The binder, an antibody Fv, covers a largely helical surface of the penicillinase repressor, along with neighbouring loops and a short stretch of strand. This surface mixes acidic and basic side chains with aromatic ones and exposed backbone. All structures and outcomes here reflect how a prediction model sees the interface, and none comes from an experiment.

Target sequence: MNSYYGLSEIEYELMQLFWQSDKELFFAEIVRYCNEQKGHDWAQTTIHTYLSRLIQKNVLTSSRKGYKRSYKAKVSEDELSGIWANKFIETSYENSVTKFLVSFTKKTKLSKEEIDHLHQFLDEQLPNDDSSI

Starting design: VH: EVQLVQSGGDLVQPGGSLRLSCAVSGFTISDFPMTWVRQAPGRGLEWVSLIVRNGQTNYADSVKGRFTISRDNSKNTLYLQMNSLRVEDTAVYYCARRMLVNSKESLVEYWGQGTLVTVSS VL: DIQMTQSPSALSASVGDRVTITCQASQDIDYALNWYQQKPGKAPKLLIYDTDNLQTGVPSRFSGGGSGTDFTFTISSLQPEDIATYYCHQGMQKPRTFGQGTKVELK

Computed backbone of the complex, before any changes:
Amino acid sequence: MNSYYGLSEIEYELMQLFWQSDKELFFAEIVRYCNEQKGHDWAQTTIHTYLSRLIQKNVLTSSRKGYKRSYKAKVSEDELSGIWANKFIETSYENSVTKFLVSFTKKTKLSKEEIDHLHQFLDEQLPNDDSSI
Amino acid sequence: EVQLVQSGGDLVQPGGSLRLSCAVSGFTISDFPMTWVRQAPGRGLEWVSLIVRNGQTNYADSVKGRFTISRDNSKNTLYLQMNSLRVEDTAVYYCARRMLVNSKESLVEYWGQGTLVTVSS
Amino acid sequence: DIQMTQSPSALSASVGDRVTITCQASQDIDYALNWYQQKPGKAPKLLIYDTDNLQTGVPSRFSGGGSGTDFTFTISSLQPEDIATYYCHQGMQKPRTFGQGTKVELK
């Protein structure tokens, strides 16, 4: 089904809160976001369950501040995208970027611009001393 | 600067109708949750209604089916349409801008000056 | 509905005194307890949100504490401009409810 880097749609929506926040958030603030800003009208226990799932998925972390618990994103959206892509290639293409690219290009023609960017990127990955140019 | 300026309070008979207005400036009304809170004479504060950013509305049970919260984004104005008014609806009515939690600049709550509604025969 | 009970309902204190007001929720509201100040003829003013966070521009003599069902509000040194009615308010679930208020007067 639809997956946002391995997150459900609701989980992705919650991560957008943390990625867009300029501070760590306490539970009561997350409840207000869900119910006053987004209009979900969810029970506290439901919201707590979603936060626990995000922590289990290693995308959210919490820390204790006195008797309160604060939450923040553990990884950026870009970092999560990379983690998900690596896991996808590992499990579906035997950890081979080449096998992924072969499969992808069977249905999708790369533009000249994209080919040029890939070429430049791959050249940059070569060590100068170990180059077999 | 943020301002909420209220109008529309009046003396009305039971069963009557009245529309309260809350004109806002210094922010775009659709960017924030907006609420109505009332205070009966000599009494404490009572939440009445909320409109969230996406336009969904909520009501206290005491007013559900009789009151309607709405906003006009082109006029930057919040409304409370009150129908089938009862004596127990007599109160000062306040509009307020609720906080947004994801930015320190948005963690400030603002209130209108209040407007009196009297329901009496 | 979550009932909010304040104590005391009224108090008298002198300038410079420490003032403490308590608020009890009928069920667990975690940290979602706010404190409002209201002067006669004026709208309520939010002083403290979520137990212990001061609103912008609020003097540091105001503070809050507690969690779960039991909360406190403290004015460390009462000033003449602090004469008002104070309300606690829970922001955890609908309907968001207020305490009955505590009137603070000068001795």

Numbering is sequential along each chain. Binder residues are marked VH or VL, and unmarked residues belong to the target. Each mutant is compared with the template, the best design up to that point.

## Mutant 1

Combining VH Q56K, VH M99G and VL D30S increases predicted affinity. In CDR-H2, VH Q56 only grazes K38 and G39, whereas the lysine rests on G39 and hydrogen-bonds to its backbone. The other mutations shrink side chains that made marginal contact, VH M99 with R32 and Q37, and VL D30 with F27. The new bond may help, although no mutation is tested alone. All three enter the template.

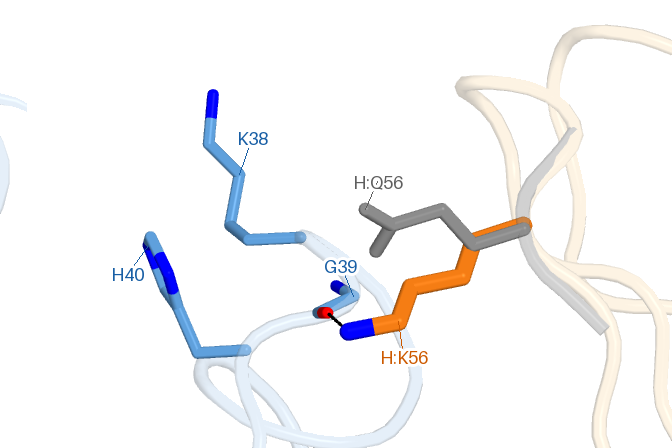
VH Q56K beside K38, G39 and H40, with the old side chain in gray, the new one in orange and target residues in blue. Dashes in these pictures mark polar contacts in a single prediction; the text goes by what most predictions agree on, which may be fewer bonds.

## Mutant 2

VH G99S with VL D50E scores far below the template. No reliable pose emerges, so the new contacts are unknown. In the template, VL D50 of CDR-L2 lies near E29, forms a salt bridge with R32 and bonds to K68 through its backbone. The longer glutamate may fit poorly among these charges, or serine may disturb CDR-H3.

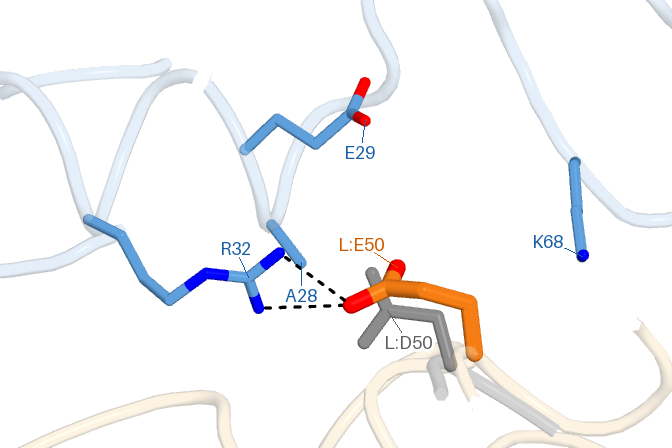
VL D50E with A28, E29, R32 and K68.

## Mutant 3

The mutant carrying VH R53V and VL A32V is a better predicted binder. VH V53 in CDR-H2 packs against Q37, which the arginine hardly reached. VL V32 in CDR-L1 makes only light contact with A28 and R32, while VL M92 gains a backbone hydrogen bond to Q44. Closer packing plausibly outweighs the hydrogen bonds lost at VH N102. Both mutations are carried forward.

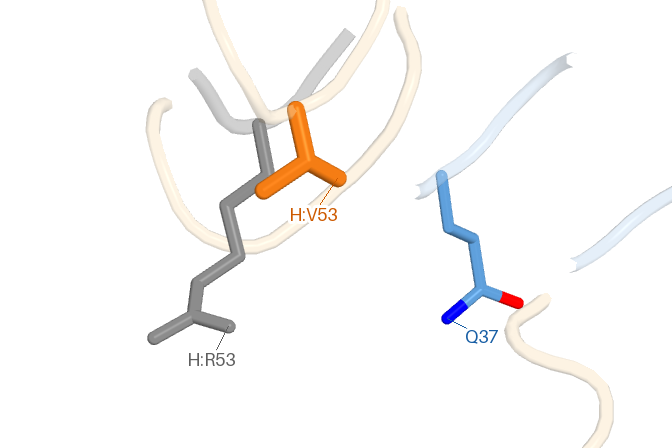
VH R53V next to Q37.

## Mutant 4

Predicted affinity decreases sharply with VH G99R, VL Y31T and VL D50Q, and the model cannot place the binder with confidence. The template's VL Y31 hydrogen-bonds to the backbone of F27 and A28 and lies against A28, Y67 and K68, a span threonine is unlikely to cover. Glutamine also removes the charge that pairs with R32, and arginine adds bulk to CDR-H3. Any of these could be responsible.

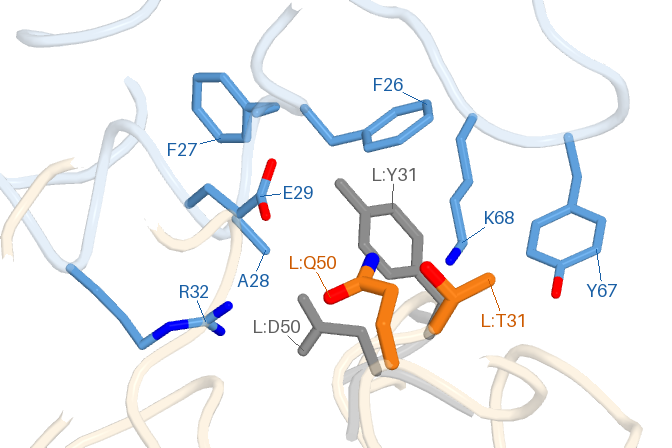
VL Y31T and VL D50Q overlaid on the template's pose, with F26, F27, A28, E29, R32, Y67 and K68.

## Mutant 5

Together, VH P33N, VH N58R and VH N102L make a much poorer predicted binder. In CDR-H1, VH N33 replaces proline's packing on E36 with a bond to its backbone. VH R58 adds a salt bridge with D41, and VH L102 reaches Q20 as well as L17. These gains do not explain the drop, which may reflect the loss of proline's rigidity or of VH V53 packing on Q37.

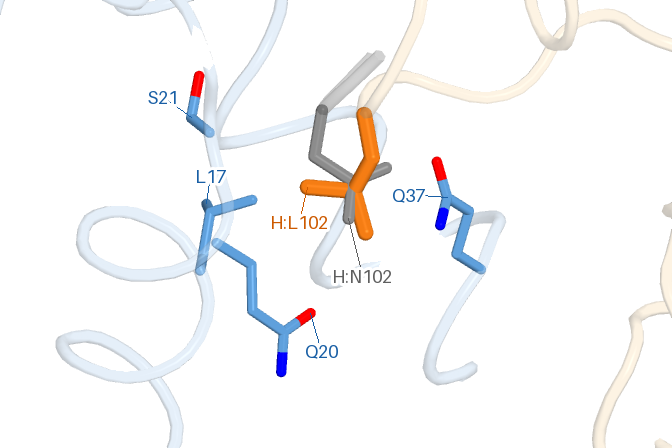
VH N102L with L17, Q20, S21 and Q37.

## Mutant 6

The combination of VH N58K, VH R98W and VH L100I scores below the template. In CDR-H3, VH R98 forms a salt bridge with E36, which the uncharged tryptophan merely brushes. VH I100 keeps the packing on Q37, and VH K58 pairs with D41. The lost bridge is the likeliest cost, and the new one apparently does not make up for it.

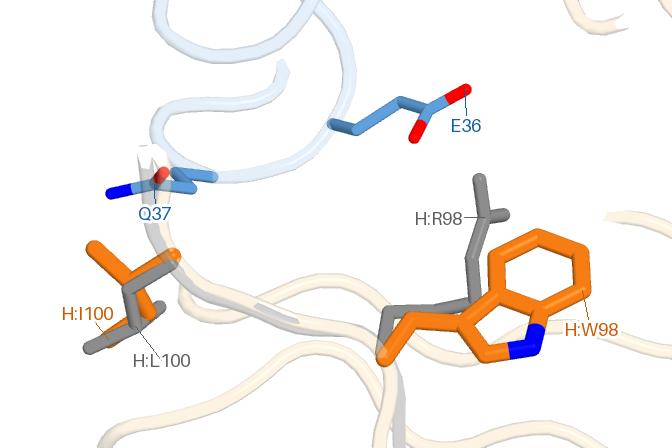
VH R98W and VH L100I beside E36 and Q37.

## Mutant 7

VL R96E leaves predicted affinity essentially unchanged. This CDR-L3 mutation replaces a salt bridge to E36 with a nearby like charge, which would normally be unfavourable. However, VL K94 now forms its own bridge to E36 and may compensate. The template is retained.

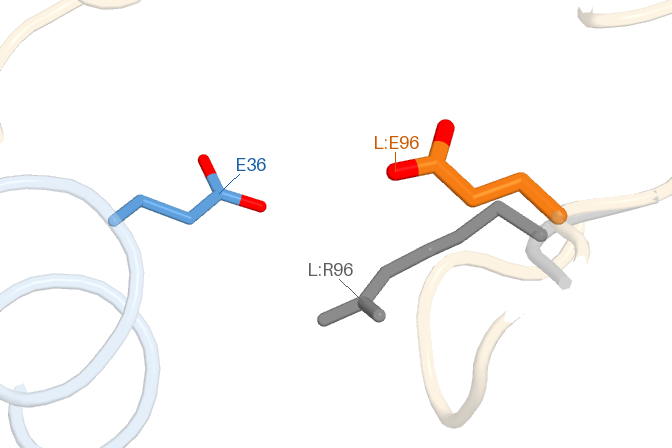
VL R96E next to E36.

## Mutant 8

VH V53Q scores about level with the template. Glutamine packs on Q37 as valine does and adds a hydrogen bond between the two backbones. The position appears to accept either a polar or a nonpolar side chain that sits against Q37. Valine stays.

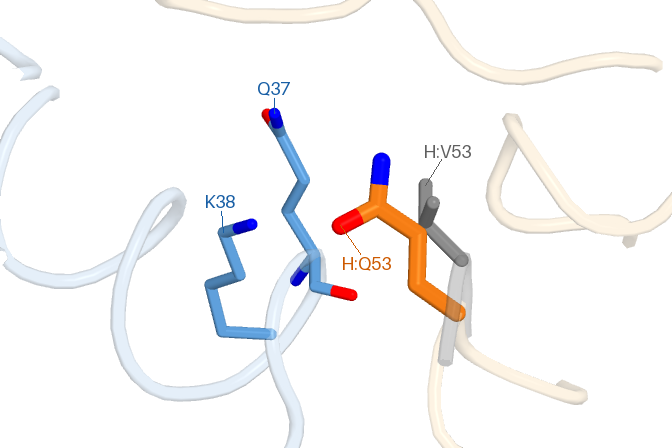
VH V53Q with Q37 and K38.

## Mutant 9

With VH V52R, VH V101N and VL Y31D, the design scores far below the template and has no dependable pose. In the template, VH V52 packs on E36, VH V101 on E29 and Y33, and VL Y31 on A28, Y67 and K68. Polar or charged replacements probably serve these packing roles badly, but their separate effects are unknown.

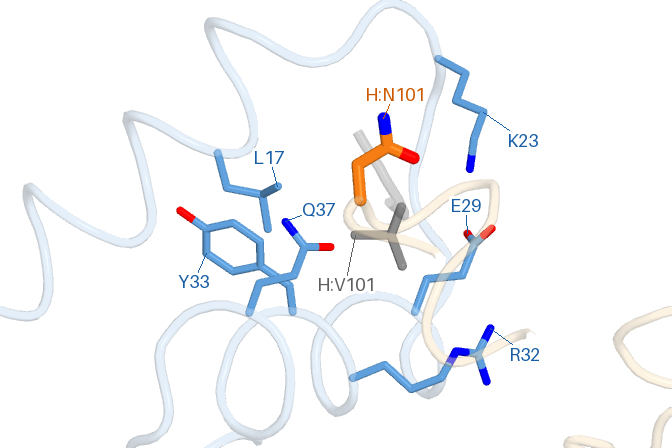
VH V101N overlaid on the template's pose, with L17, K23, E29, R32, Y33 and Q37.

## Mutant 10

Predicted affinity decreases when VH V53A accompanies VH V101I. Alanine keeps only a faint contact with Q37. Isoleucine, in CDR-H3, retains the packing on Y33 and the backbone bond to Q37 but no longer packs on E29. Either loss could contribute, which suggests that even conservative changes can loosen the fit against this helix.

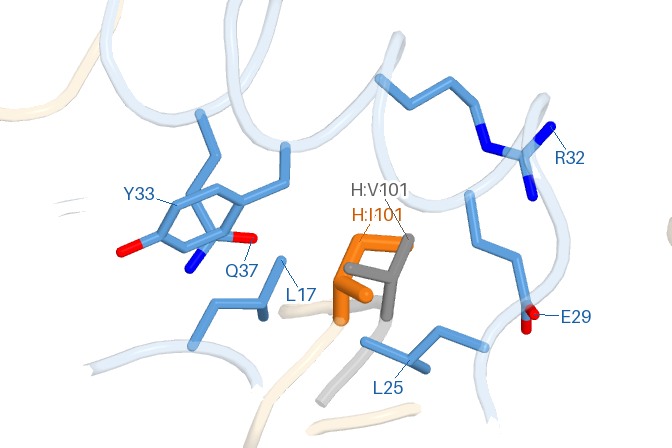
VH V101I with L17, L25, E29, R32, Y33 and Q37.

## Mutant 11

VL Y31W alone yields a far poorer predicted binder. Tryptophan still lies against Y67 and K68, but it loses the packing on A28 and the hydrogen bonds to the F27 and A28 backbone. New packing elsewhere does not offset this. An aromatic ring therefore seems insufficient without tyrosine's shape and hydroxyl group.

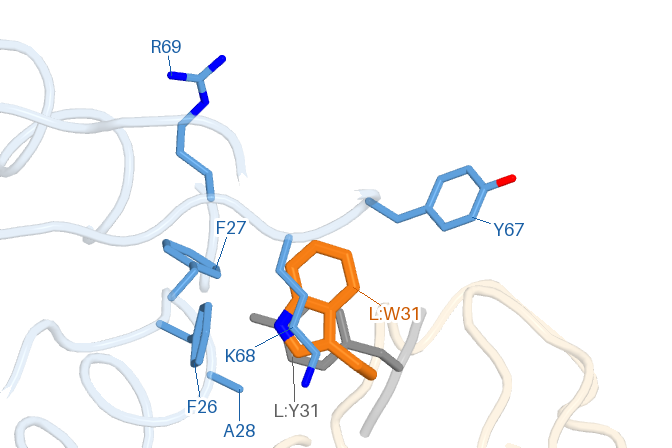
VL Y31W with F26, F27, A28, Y67, K68 and R69.

## Mutant 12

Pairing VH N58T with VL Y31I greatly decreases predicted affinity. Neither residue at VH position 58 contacts the target consistently. Isoleucine, like tryptophan, keeps Y67 and K68 but gives up F27 and A28, so the loss of tyrosine is the probable cause.

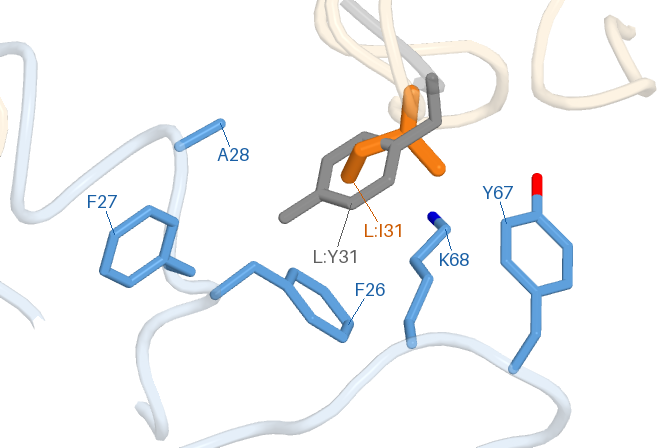
VL Y31I with F26, F27, A28, Y67 and K68.

## Mutant 13

VL D50A plus VL K94V gives a poorer predicted binder. Alanine preserves the backbone bond to K68 and removes the like charge near E29, but it forfeits the salt bridge with R32. VL V94 loses the lysine's slight contact with D41. The missing bridge is the more plausible cause, though the two mutations are not separated.

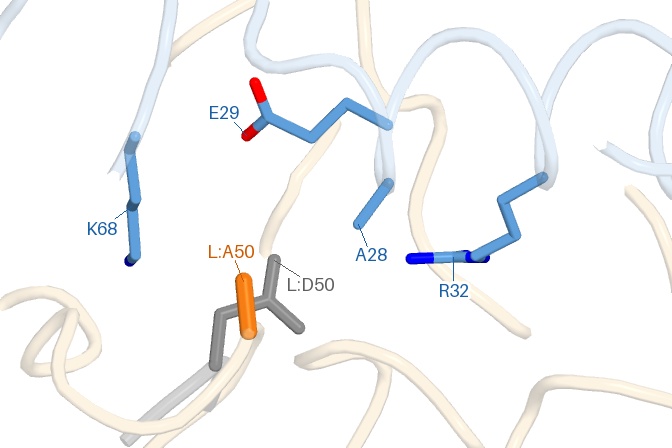
VL D50A with A28, E29, R32 and K68.

## Mutant 14

The single mutation VH K104E scores far below the template. The CDR-H3 lysine rests against D22, whereas glutamate makes no lasting contact with the target. Repulsion from this acidic residue may be involved, since one lost packing contact hardly accounts for so large a change.

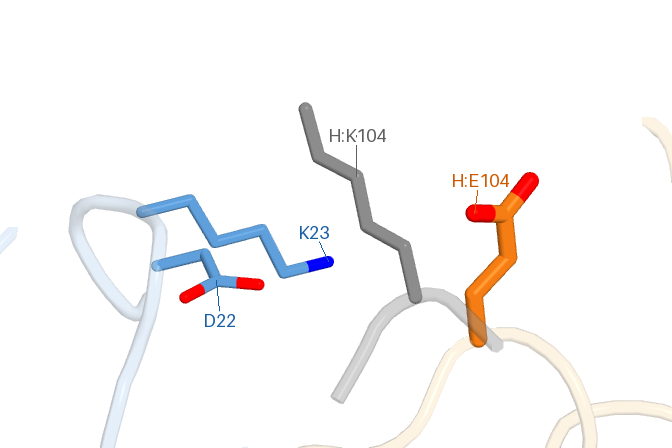
VH K104E near D22 and K23.

## Mutant 15

Predicted affinity increases with VL R96Y. Tyrosine exchanges the salt bridge to E36 for a hydrogen bond and packing on the same residue. VH V52, VH V101 and VL Y31 also gain packing, on G39, R32 and F27 respectively. Since arginine and glutamate score alike here, fit probably matters more than charge. The mutation is kept.

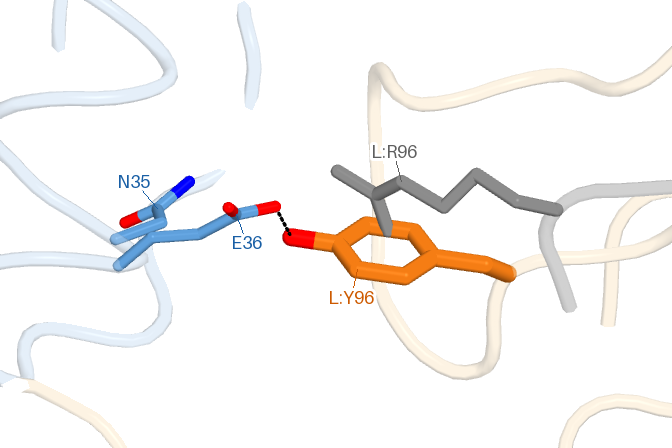
VL R96Y beside N35 and E36.

## Final design

Mutant 15 is the best design overall. It carries VH R53V, VH Q56K, VH M99G, VL D30S, VL A32V and VL R96Y, and scores far above the starting design, with moderate confidence in the predicted interface.

Final sequence: VH: EVQLVQSGGDLVQPGGSLRLSCAVSGFTISDFPMTWVRQAPGRGLEWVSLIVVNGKTNYADSVKGRFTISRDNSKNTLYLQMNSLRVEDTAVYYCARRGLVNSKESLVEYWGQGTLVTVSS VL: DIQMTQSPSALSASVGDRVTITCQASQDISYVLNWYQQKPGKAPKLLIYDTDNLQTGVPSRFSGGGSGTDFTFTISSLQPEDIATYYCHQGMQKPYTFGQGTKVELK

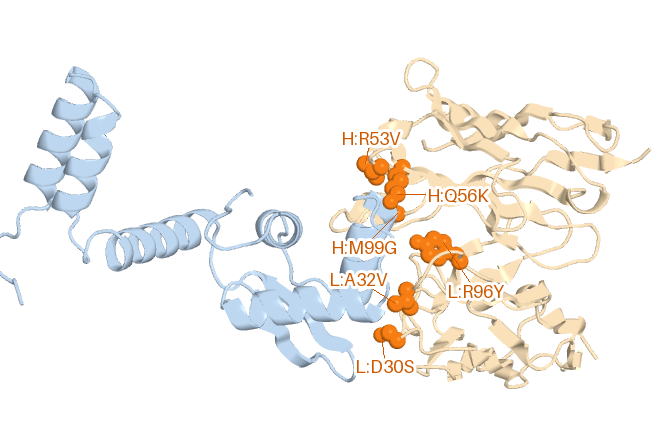
The final complex, with the target in pale blue, the binder in pale orange and side chains that differ from the start as orange spheres.

## What the target wants

The predictions favor a binder that surrounds E36, with a positive charge at VH R98, compact packing from VH P33 and VH V52, and a hydrogen-bonding ring at VL Y96. Along the same helix, they favor valine or glutamine at VH position 53 against Q37, and valine at VH position 101 against E29, R32 and Y33. Beside these, they favor tyrosine at VL position 31, linking the F27 and A28 backbone to Y67 and K68, and aspartate at VL position 50, facing R32.

The clearest changes to avoid are replacing VL Y31 and placing an acid at VH position 104, near D22. The evidence for VH P33, VH V52, VH R98, VH V101 and VL D50 is less direct, because they change only in combination with other positions. Mutants that add a salt bridge to D41 also fall in predicted affinity, so that contact is not enough to justify giving up established ones.